# Mutating a helical minibinder against a Cyclobacterium YceI family protein

The target was a YceI family protein from Cyclobacterium, and the sequence used may be only one domain of it.

Target sequence: MRITLLFGCCLFLTGLFQNKALVIDQTEIIVKGRTTIGSFECSYESQDKRDTLLFDLDSSEFSTLDFNIPISDFGCGNFLLNRDFMKTLKADVFPNCLVSVSKLRRGPNKLYGDIYLQMAGKDHLLKEVAFHHLNDKFQGILNLSMEELGLNASSRLGGLVKIEESIDLTINLYL

The site combined a helical stretch of the target, including Phe79, Leu80, Leu81, Arg83 and Lys87, with loops carrying Thr36, Ile37, Asn78, Leu157, Gly158 and Leu160. The binder was a 72-residue minibinder that faced this surface with its first and third helices.

Starting binder: DMADVLAEIESDMDRYSPAQQEVVRQLIEAGARLRAVEANQGDTPGGQREAARLRRRMLRLLRRFFRLLQAQ

A model of the two together, with the target as the first chain:
């Protein structure tokens, strides 16, 4: 009885330590879009960089997760799409985008957080984004428009190639 | 401008597979014909029909080129 009670207290304290950190082994960002000639997918993977997010008991929030991503680090599957992706994002003037995930907090089987995005010379704040817990990751999915992102969705080749306004953004926080 | 974009696509000719090169050659040819029709016959109903036909052909060629690029 007394030994079991002391063991129970140790387990309770161990449970408190489990709430102190969230370890993110890798982050993946996937951009999907459609055009009149086909769909495209461009992705970025953080290097083998582990981020440890500390839990603040006063705010009930994890520390901020920041990325400074060279646009050239996105891969679109071939050299032509890579070049077109960089042109669309004006990478010669704005060679990097900043992604900041802040105010991360726990919910039932998910996280909530704010995403700050600085890209192509414009700032965007997306509040209360849900990151759903899948086995090996937390996944956030956003549907945005080219207009919301301040990007030029105008036609190319005299109207033959048009980029659809709807853009899907997936953020995978691998555990 | 269409001519500028087609020239940029053509400038990478040595980076394409033989199947991709053939589609690009046909695309450039169709673009040149489209520009000629629009310059010489653009205000006539016949020229407008031919331009529409060429635009549809170019769209089919672009879709084929896009599929070939993504199969790499």
């Amino acid at each position: 009885m007394r030994i079991t009670l002391l063991f129970g207290c140790c387990l309770f304290l161990t449970g408190l330590f489990q709430n102190k950190a969230l370890v993110i082994d890798q982050t993946e960002i996937i951009v999907k879009g459609r055009t009149t000639i086909g769909s495209f997918e461009c992705s970025y993977e953080s290097q083998d960089k582990r981020d440890t997010l500390l839990f603040d008991l006063d705010s009930s929030e994890f520390s901020t997760l920041d990325f400074n991503i060279p646009i050239s680090d996105f891969g679109c599957g071939n050299f032509l799409l890579n070049r077109d992706f960089m042109k669309t994002l004006k990478a010669d003037v704005f060679p990097n985008c900043l992604v900041s995930v802040s105010k991360l907090r726990r919910g039932p089987n998910k996280l909530y957080g704010d995403i700050y995005l600085q890209m192509a010379g414009k700032d965007h704040l997306l509040k209360e984004v849900a990151f759903h817990h899948l086995n090996d990751k937390f996944q956030g999915i956003l549907n945005l428009s080219m207009e919301e992102l301040g990007l030029n969705a105008s036609s190319r080749l005299g109207g033959l190639v048009k980029i659809e306004e709807s853009i899907d953004l997936t953020i995978n926080l691998y555990l | 401008d269409m001519a500028d974009v087609l020239a940029e696509i053509e400038s990478d000719m040595d980076r394409y597979s033989p199947a991709q090169q053939e589609v690009v050659r046909q695309l450039i040819e169709a673009g040149a014909r489209l520009r000629a029709v629009e310059a010489n016959q653009g205000d006539t109903p016949g020229g407008q029909r031919e331009a529409a036909r060429l635009r549809r052909r170019m769209l089919r060629l672009l879709r084929r080129f896009f599929r070939l690029l993504q199969a790499q």

Every structure and every effect on binding described here came from computation, and none from an experiment. Each trial was built on the best design so far and compared with it.

## Helix 2 and the end of helix 3

Trial 1 was R33Q, in the binder's second helix, where Arg33 had no steady contact with the target. The variant was predicted to come out about level with the starting design and was not kept. Gln33 made no steady contact either, so the charge that was removed probably had little to do with the interface.

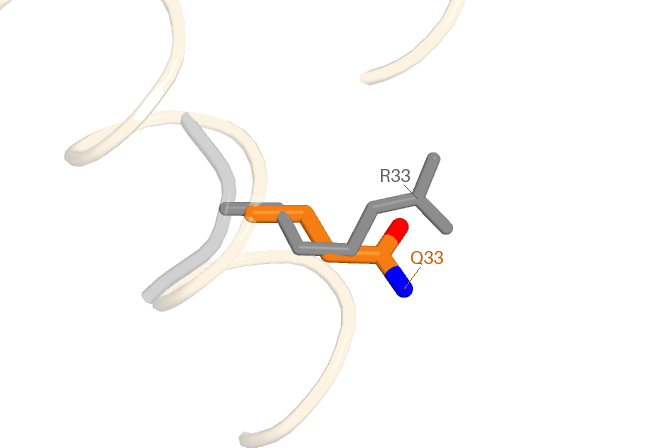
R33Q, with no target residue near enough to draw; close-ups show the old side chain in gray, the new one in orange and any target residues in blue. Throughout, dashed lines are the polar contacts of just the one model drawn; the text counts only contacts that most of the models share.

Trial 2 made L69N near the end of helix 3, where the binder's Leu69 lay against target Asn78 and Leu80. In the model, interaction with the target was strongly disfavoured, and the mutation was dropped. The variant could not be placed reliably, so there were no new contacts to read. Asparagine is close to leucine in size but polar, which suggested that this spot depended on a hydrocarbon side chain beside target Leu80.

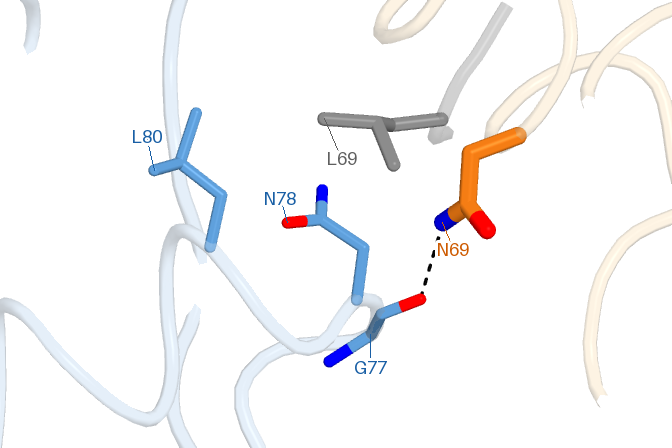
L69N beside target Gly77, Asn78 and Leu80.

Trial 3 paired L69Y with Q70K. Leu69 rested on target Asn78 and Leu80, while its neighbour Gln70 hydrogen-bonded to the backbone of target Ser39. With both mutations, predicted engagement with the target was badly impaired, so the starting design stayed. Tyr69 lay on Asn78 and Phe79 instead of Leu80, and Lys70 only grazed Ser39. Elsewhere in the binder, Ile9 reached target Leu80 and Leu59 reached Leu160, while Phe66 left Gly38 and Ser39. A poorly fitting ring, the lost hydrogen bond or both could have been responsible.

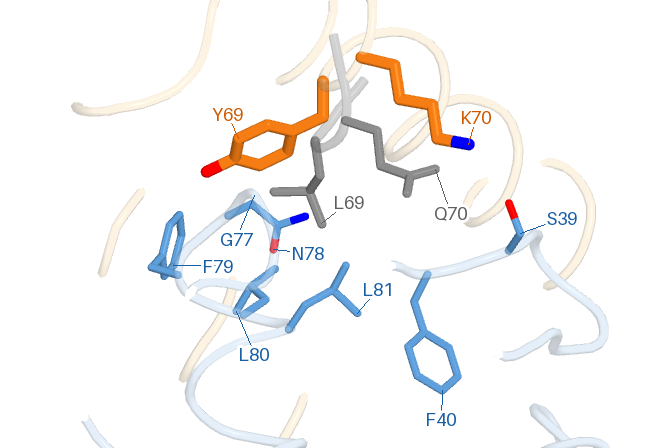
L69Y and Q70K with target Ser39, Phe40 and the stretch from Gly77 to Leu81.

## Around the rim of the interface

Trial 4 was R49Q, earlier in helix 3, at an arginine with no lasting target contact. Carrying it, the binder was expected to attach about as firmly as before, and it was not adopted. Gln49 also stayed clear of the target, which likely explained the indifference.

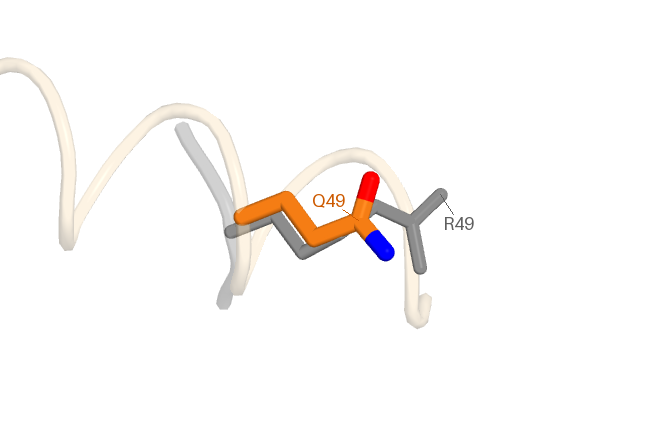
R49Q, with no target residue close enough to be drawn.

Trial 5 combined M2L and R15M in helix 1. The binder's Met2 touched target Leu157, and Arg15 lay against target Phe79 with its positive charge close to that of target Arg83. With the pair introduced, computed affinity fell, and neither was kept. Leu2 still touched Leu157 and Met15 still touched Phe79, so the contacts did not explain the loss. Removing an apparent charge repulsion was not enough to make this pair an improvement.

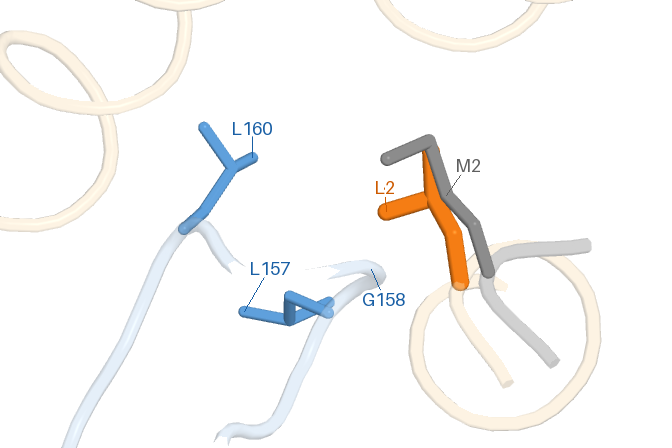
M2L near target Leu157, Gly158 and Leu160.

Trial 6 tested Q70H alone, replacing the glutamine that bonded to the backbone of target Ser39. It was predicted to come out behind the best design so far and was set aside. His70 only brushed target Ser39, Asn78 and Leu81. The likely cost was giving up a hydrogen bond without forming another, since a stiff ring has fewer ways to aim its polar atoms than a flexible amide.

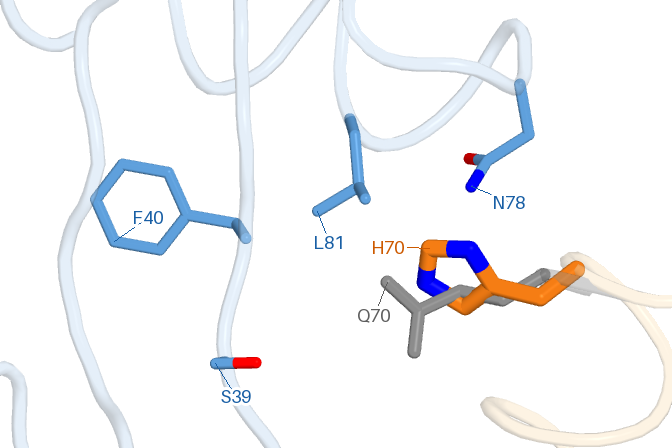
Q70H among target Ser39, Phe40, Asn78 and Leu81.

Trial 7 was Q41G in helix 2, where Gln41 had no regular contact with the target. The modelled interaction was essentially unaffected, and the starting design remained. Gly41 made no contact either. The hydrogen bond from the binder's Arg55 to the backbone of target Gly158 disappeared, which hinted that this bond contributed little.

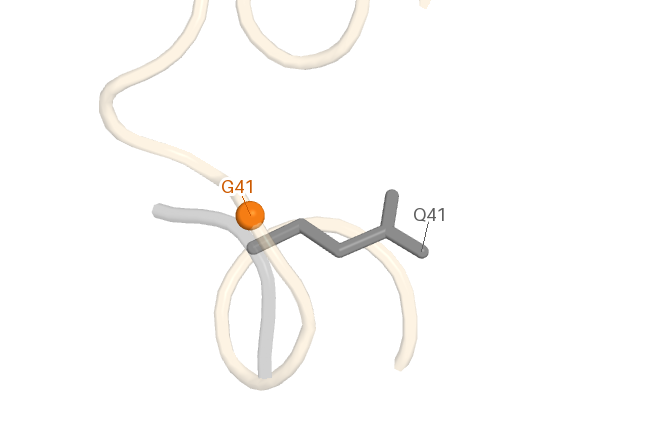
Q41G, with no target residue within drawing range.

## The face of helix 3

Trial 8 brought F65L and Q70N together. The binder's Phe65 sat against target Leu80, and Gln70 held its bond to the Ser39 backbone. When the binder took on both, its predicted engagement was enhanced, and this became the best design so far. Leu65 made only glancing contact with Leu80, while the shorter Asn70 hydrogen-bonded to target Asn78. The binder's Leu59 settled onto target Thr36 and Leu160, although Arg55 lost its bond to Gly158, Leu62 left Leu160 and Phe66 left Gly38.

Unlike lysine and histidine at position 70, asparagine had found a replacement hydrogen bond, which may have helped. The smaller residue at 65 may also have let the helix sit differently. Neither mutation was tried alone, so the credit belonged to the pair.

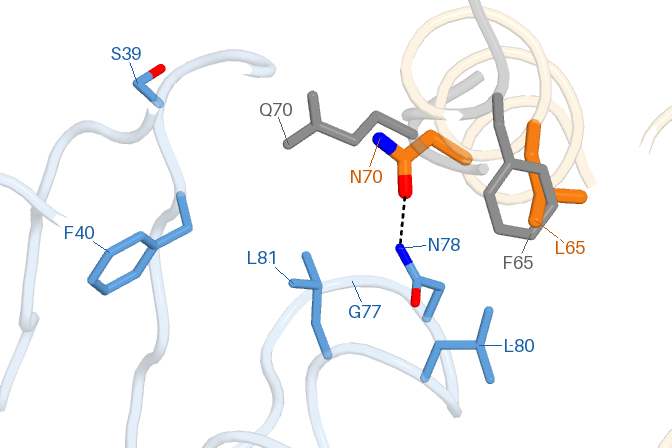
F65L and Q70N with target Ser39, Asn78, Leu80 and Leu81 among the residues drawn.

Trial 9 added E8D and L62E to that design. The binder's Glu8 leaned on target Arg83 and formed salt bridges with it and Lys87, while Leu62 nestled against target Ile37 and Leu157. Carrying these mutations, the binder was predicted to attach far less firmly, and both were discarded. No trustworthy bound arrangement emerged. Burying a carboxylate among hydrophobic side chains is costly, making L62E the natural suspect, but the shorter Asp8 might also have struggled to reach its partners.

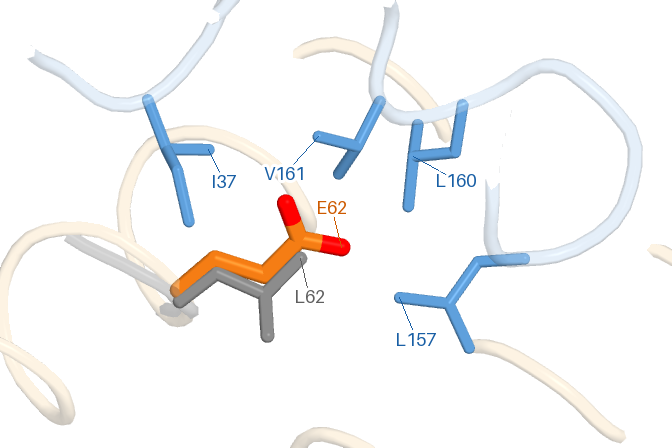
L62E, with the variant laid onto the earlier design's pose, near target Ile37, Leu157, Leu160 and Val161.

Trial 10 was F66W, at a phenylalanine that contacted target Ile37 and Leu81. With tryptophan introduced, modelled affinity fell, so Phe66 stayed. Trp66 kept those partners, spread onto target Gly38, Ser39 and Phe40, and hydrogen-bonded to the Ser39 backbone. Such contacts did not account for a loss. The larger ring may have been awkward to accommodate, and touching more of the target was evidently no guarantee of a better prediction.

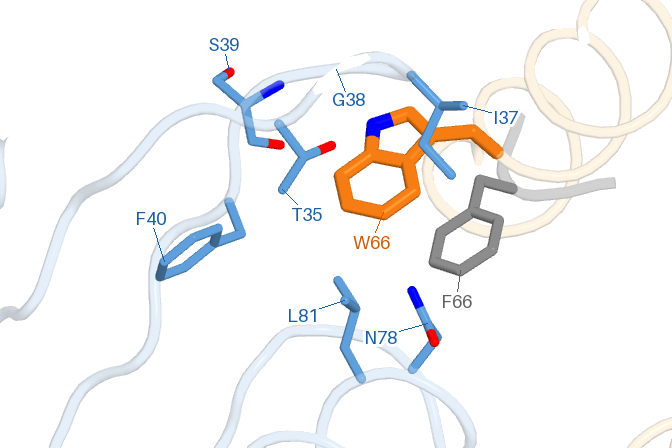
F66W with target Ile37, Gly38, Ser39, Phe40 and Leu81 among the residues drawn.

## The patches around target Phe79 and Leu157

Trial 11 tested R15V alone, at the arginine lying on target Phe79 near Arg83. It was predicted to finish behind the best design so far and was not retained. Val15 still touched Phe79, and the like-charge pairing was gone. Methionine had also appeared here in a variant that lost ground, so arginine may have offered something both lacked, perhaps a favourable contact between its flat, charged tip and the aromatic ring.

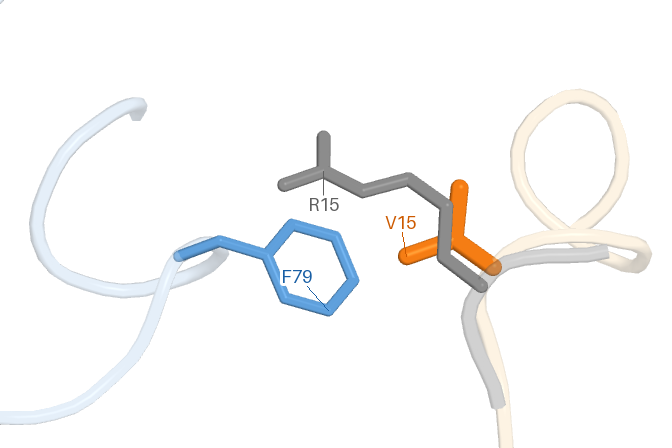
R15V beside target Phe79.

Trial 12 joined D1E with L69K. Asp1, at the binder's tip, only skimmed target Gly158, whereas Leu69 by now lay across target Asn78, Phe79 and Leu80. Under this variant, the computed interaction was heavily disfavoured, and it was dropped. The binder had no dependable placement on the target. D1E was a mild change at a marginal position, so the charge at 69 seemed the likelier cause. That fitted the asparagine and tyrosine variants, each of which had also put a polar group in place of this leucine.

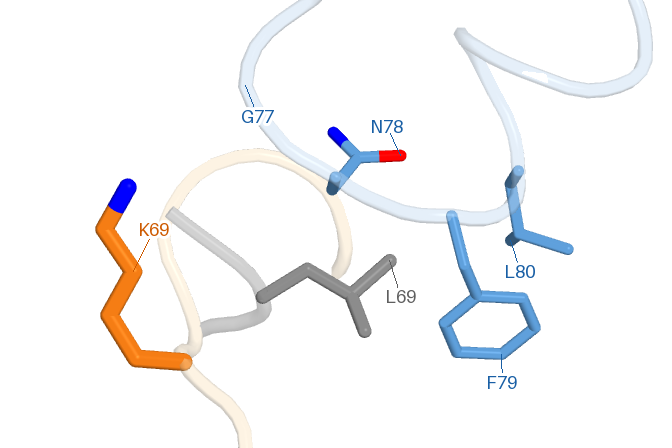
L69K, with the variant overlaid on the earlier design's pose, beside target Gly77, Asn78, Phe79 and Leu80.

Trial 13 combined M2F and L59E. The binder's Met2 touched target Leu157, and Leu59 rested on target Thr36 and Leu160. With both in place, predicted engagement was severely impaired, and neither went forward. Phe2 shifted to Gly158 and Leu160, while Glu59 had only faint contact with Ile37 and Leu160. The binder's Leu6 came off Leu157, Arg55 came off Leu160, and Leu62 exchanged Ile37 for Leu160. Either the bulky ring or the new charge could have unsettled the packing around these hydrophobic loops.

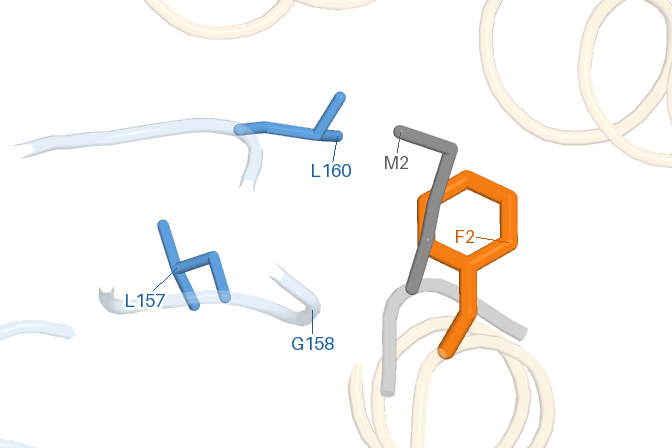
M2F next to target Leu157, Gly158 and Leu160.

Trial 14 was I9W in helix 1, where Ile9 had no steady target contact. Carrying it, the binder was predicted to attach more firmly, and the variant became the best design so far. Trp9 reached target Leu80. The binder's Phe66 also gained contact with Leu80, and Met2 with Leu160. The large ring probably bridged a gap that isoleucine did not reliably span, covering more hydrophobic surface. Since this was the only mutation, the gain could be assigned to it.

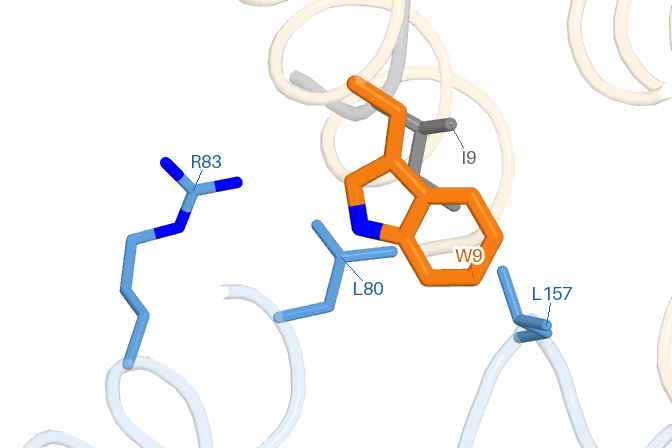
I9W with target Leu80, Arg83 and Leu157.

Trial 15 paired Y16S with L59Q. Tyr16, in the loop after helix 1, lay against target Phe79, and Leu59 against target Thr36 and Leu160. With these introduced, computed affinity fell sharply, and both were rejected. Ser16 had no steady contact, while Gln59 hydrogen-bonded to the Leu160 backbone. The binder's Trp9 picked up Leu157, Met13 picked up Phe79 and Leu65 picked up Leu80, but Leu6 left Leu157, Arg15 left Phe79 and Glu8 no longer packed against Arg83. The new bond apparently could not repay the loss of an aromatic ring and a leucine, though their separate costs were unknown.

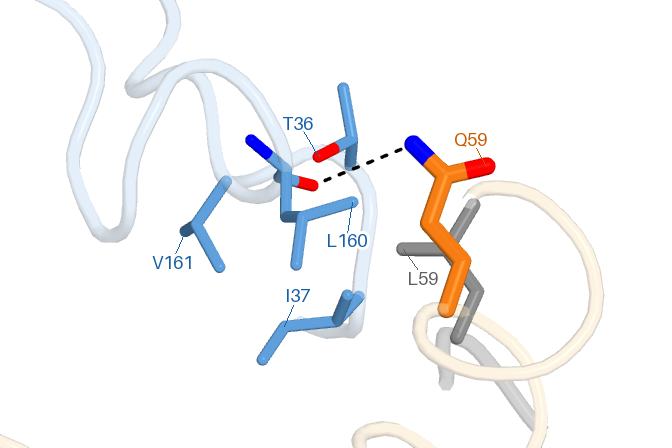
L59Q near target Thr36, Ile37, Leu160 and Val161.

## What this target wants from a binder

The best design overall came from trial 14 and carried I9W, F65L and Q70N. It was predicted to bind far better than the start, with a confidently modelled interface.

Final binder: DMADVLAEWESDMDRYSPAQQEVVRQLIEAGARLRAVEANQGDTPGGQREAARLRRRMLRLLRRLFRLLNAQ

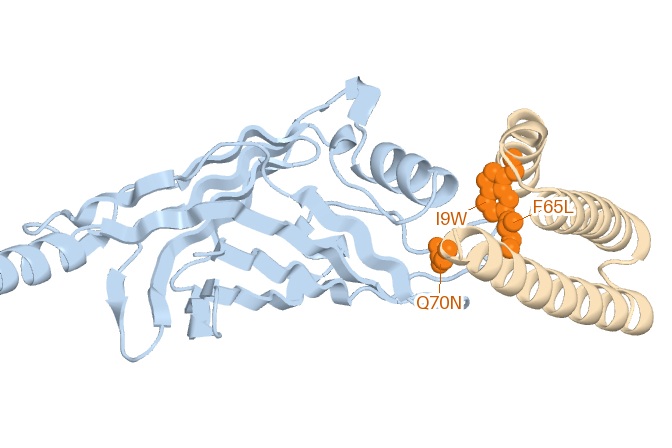
The whole final complex, with the target in pale blue, the binder in pale orange and the side chains that differ from the start as orange spheres.

The predictions favoured hydrophobic coverage of two patches. Around target Phe79, Leu80 and Leu81, that meant tryptophan at binder position 9, phenylalanine in preference to tryptophan at 66, and leucine at 69, where every replacement came with a large loss. Tyr16 and Arg15 covered Phe79, and the arginine was worth keeping despite nearby Arg83. Around target Ile37, Leu157 and Leu160, the binder used Met2, Val5, Leu6, Met58, Leu59 and Leu62. Polar or charged residues at 59 and 62 looked best avoided, although they were only tried alongside other mutations.

Polar contacts bordered these patches. The binder's acidic Glu8 and Asp12 met target Arg83, with Glu8 also reaching Lys87, and Arg63 bonded to the Thr36 backbone, though none of these was tested alone. At position 70, the predictions favoured an amide that made a hydrogen bond, with Asn70 and Leu65 the best pairing seen. The changes at 33, 41 and 49, away from the target, made little difference.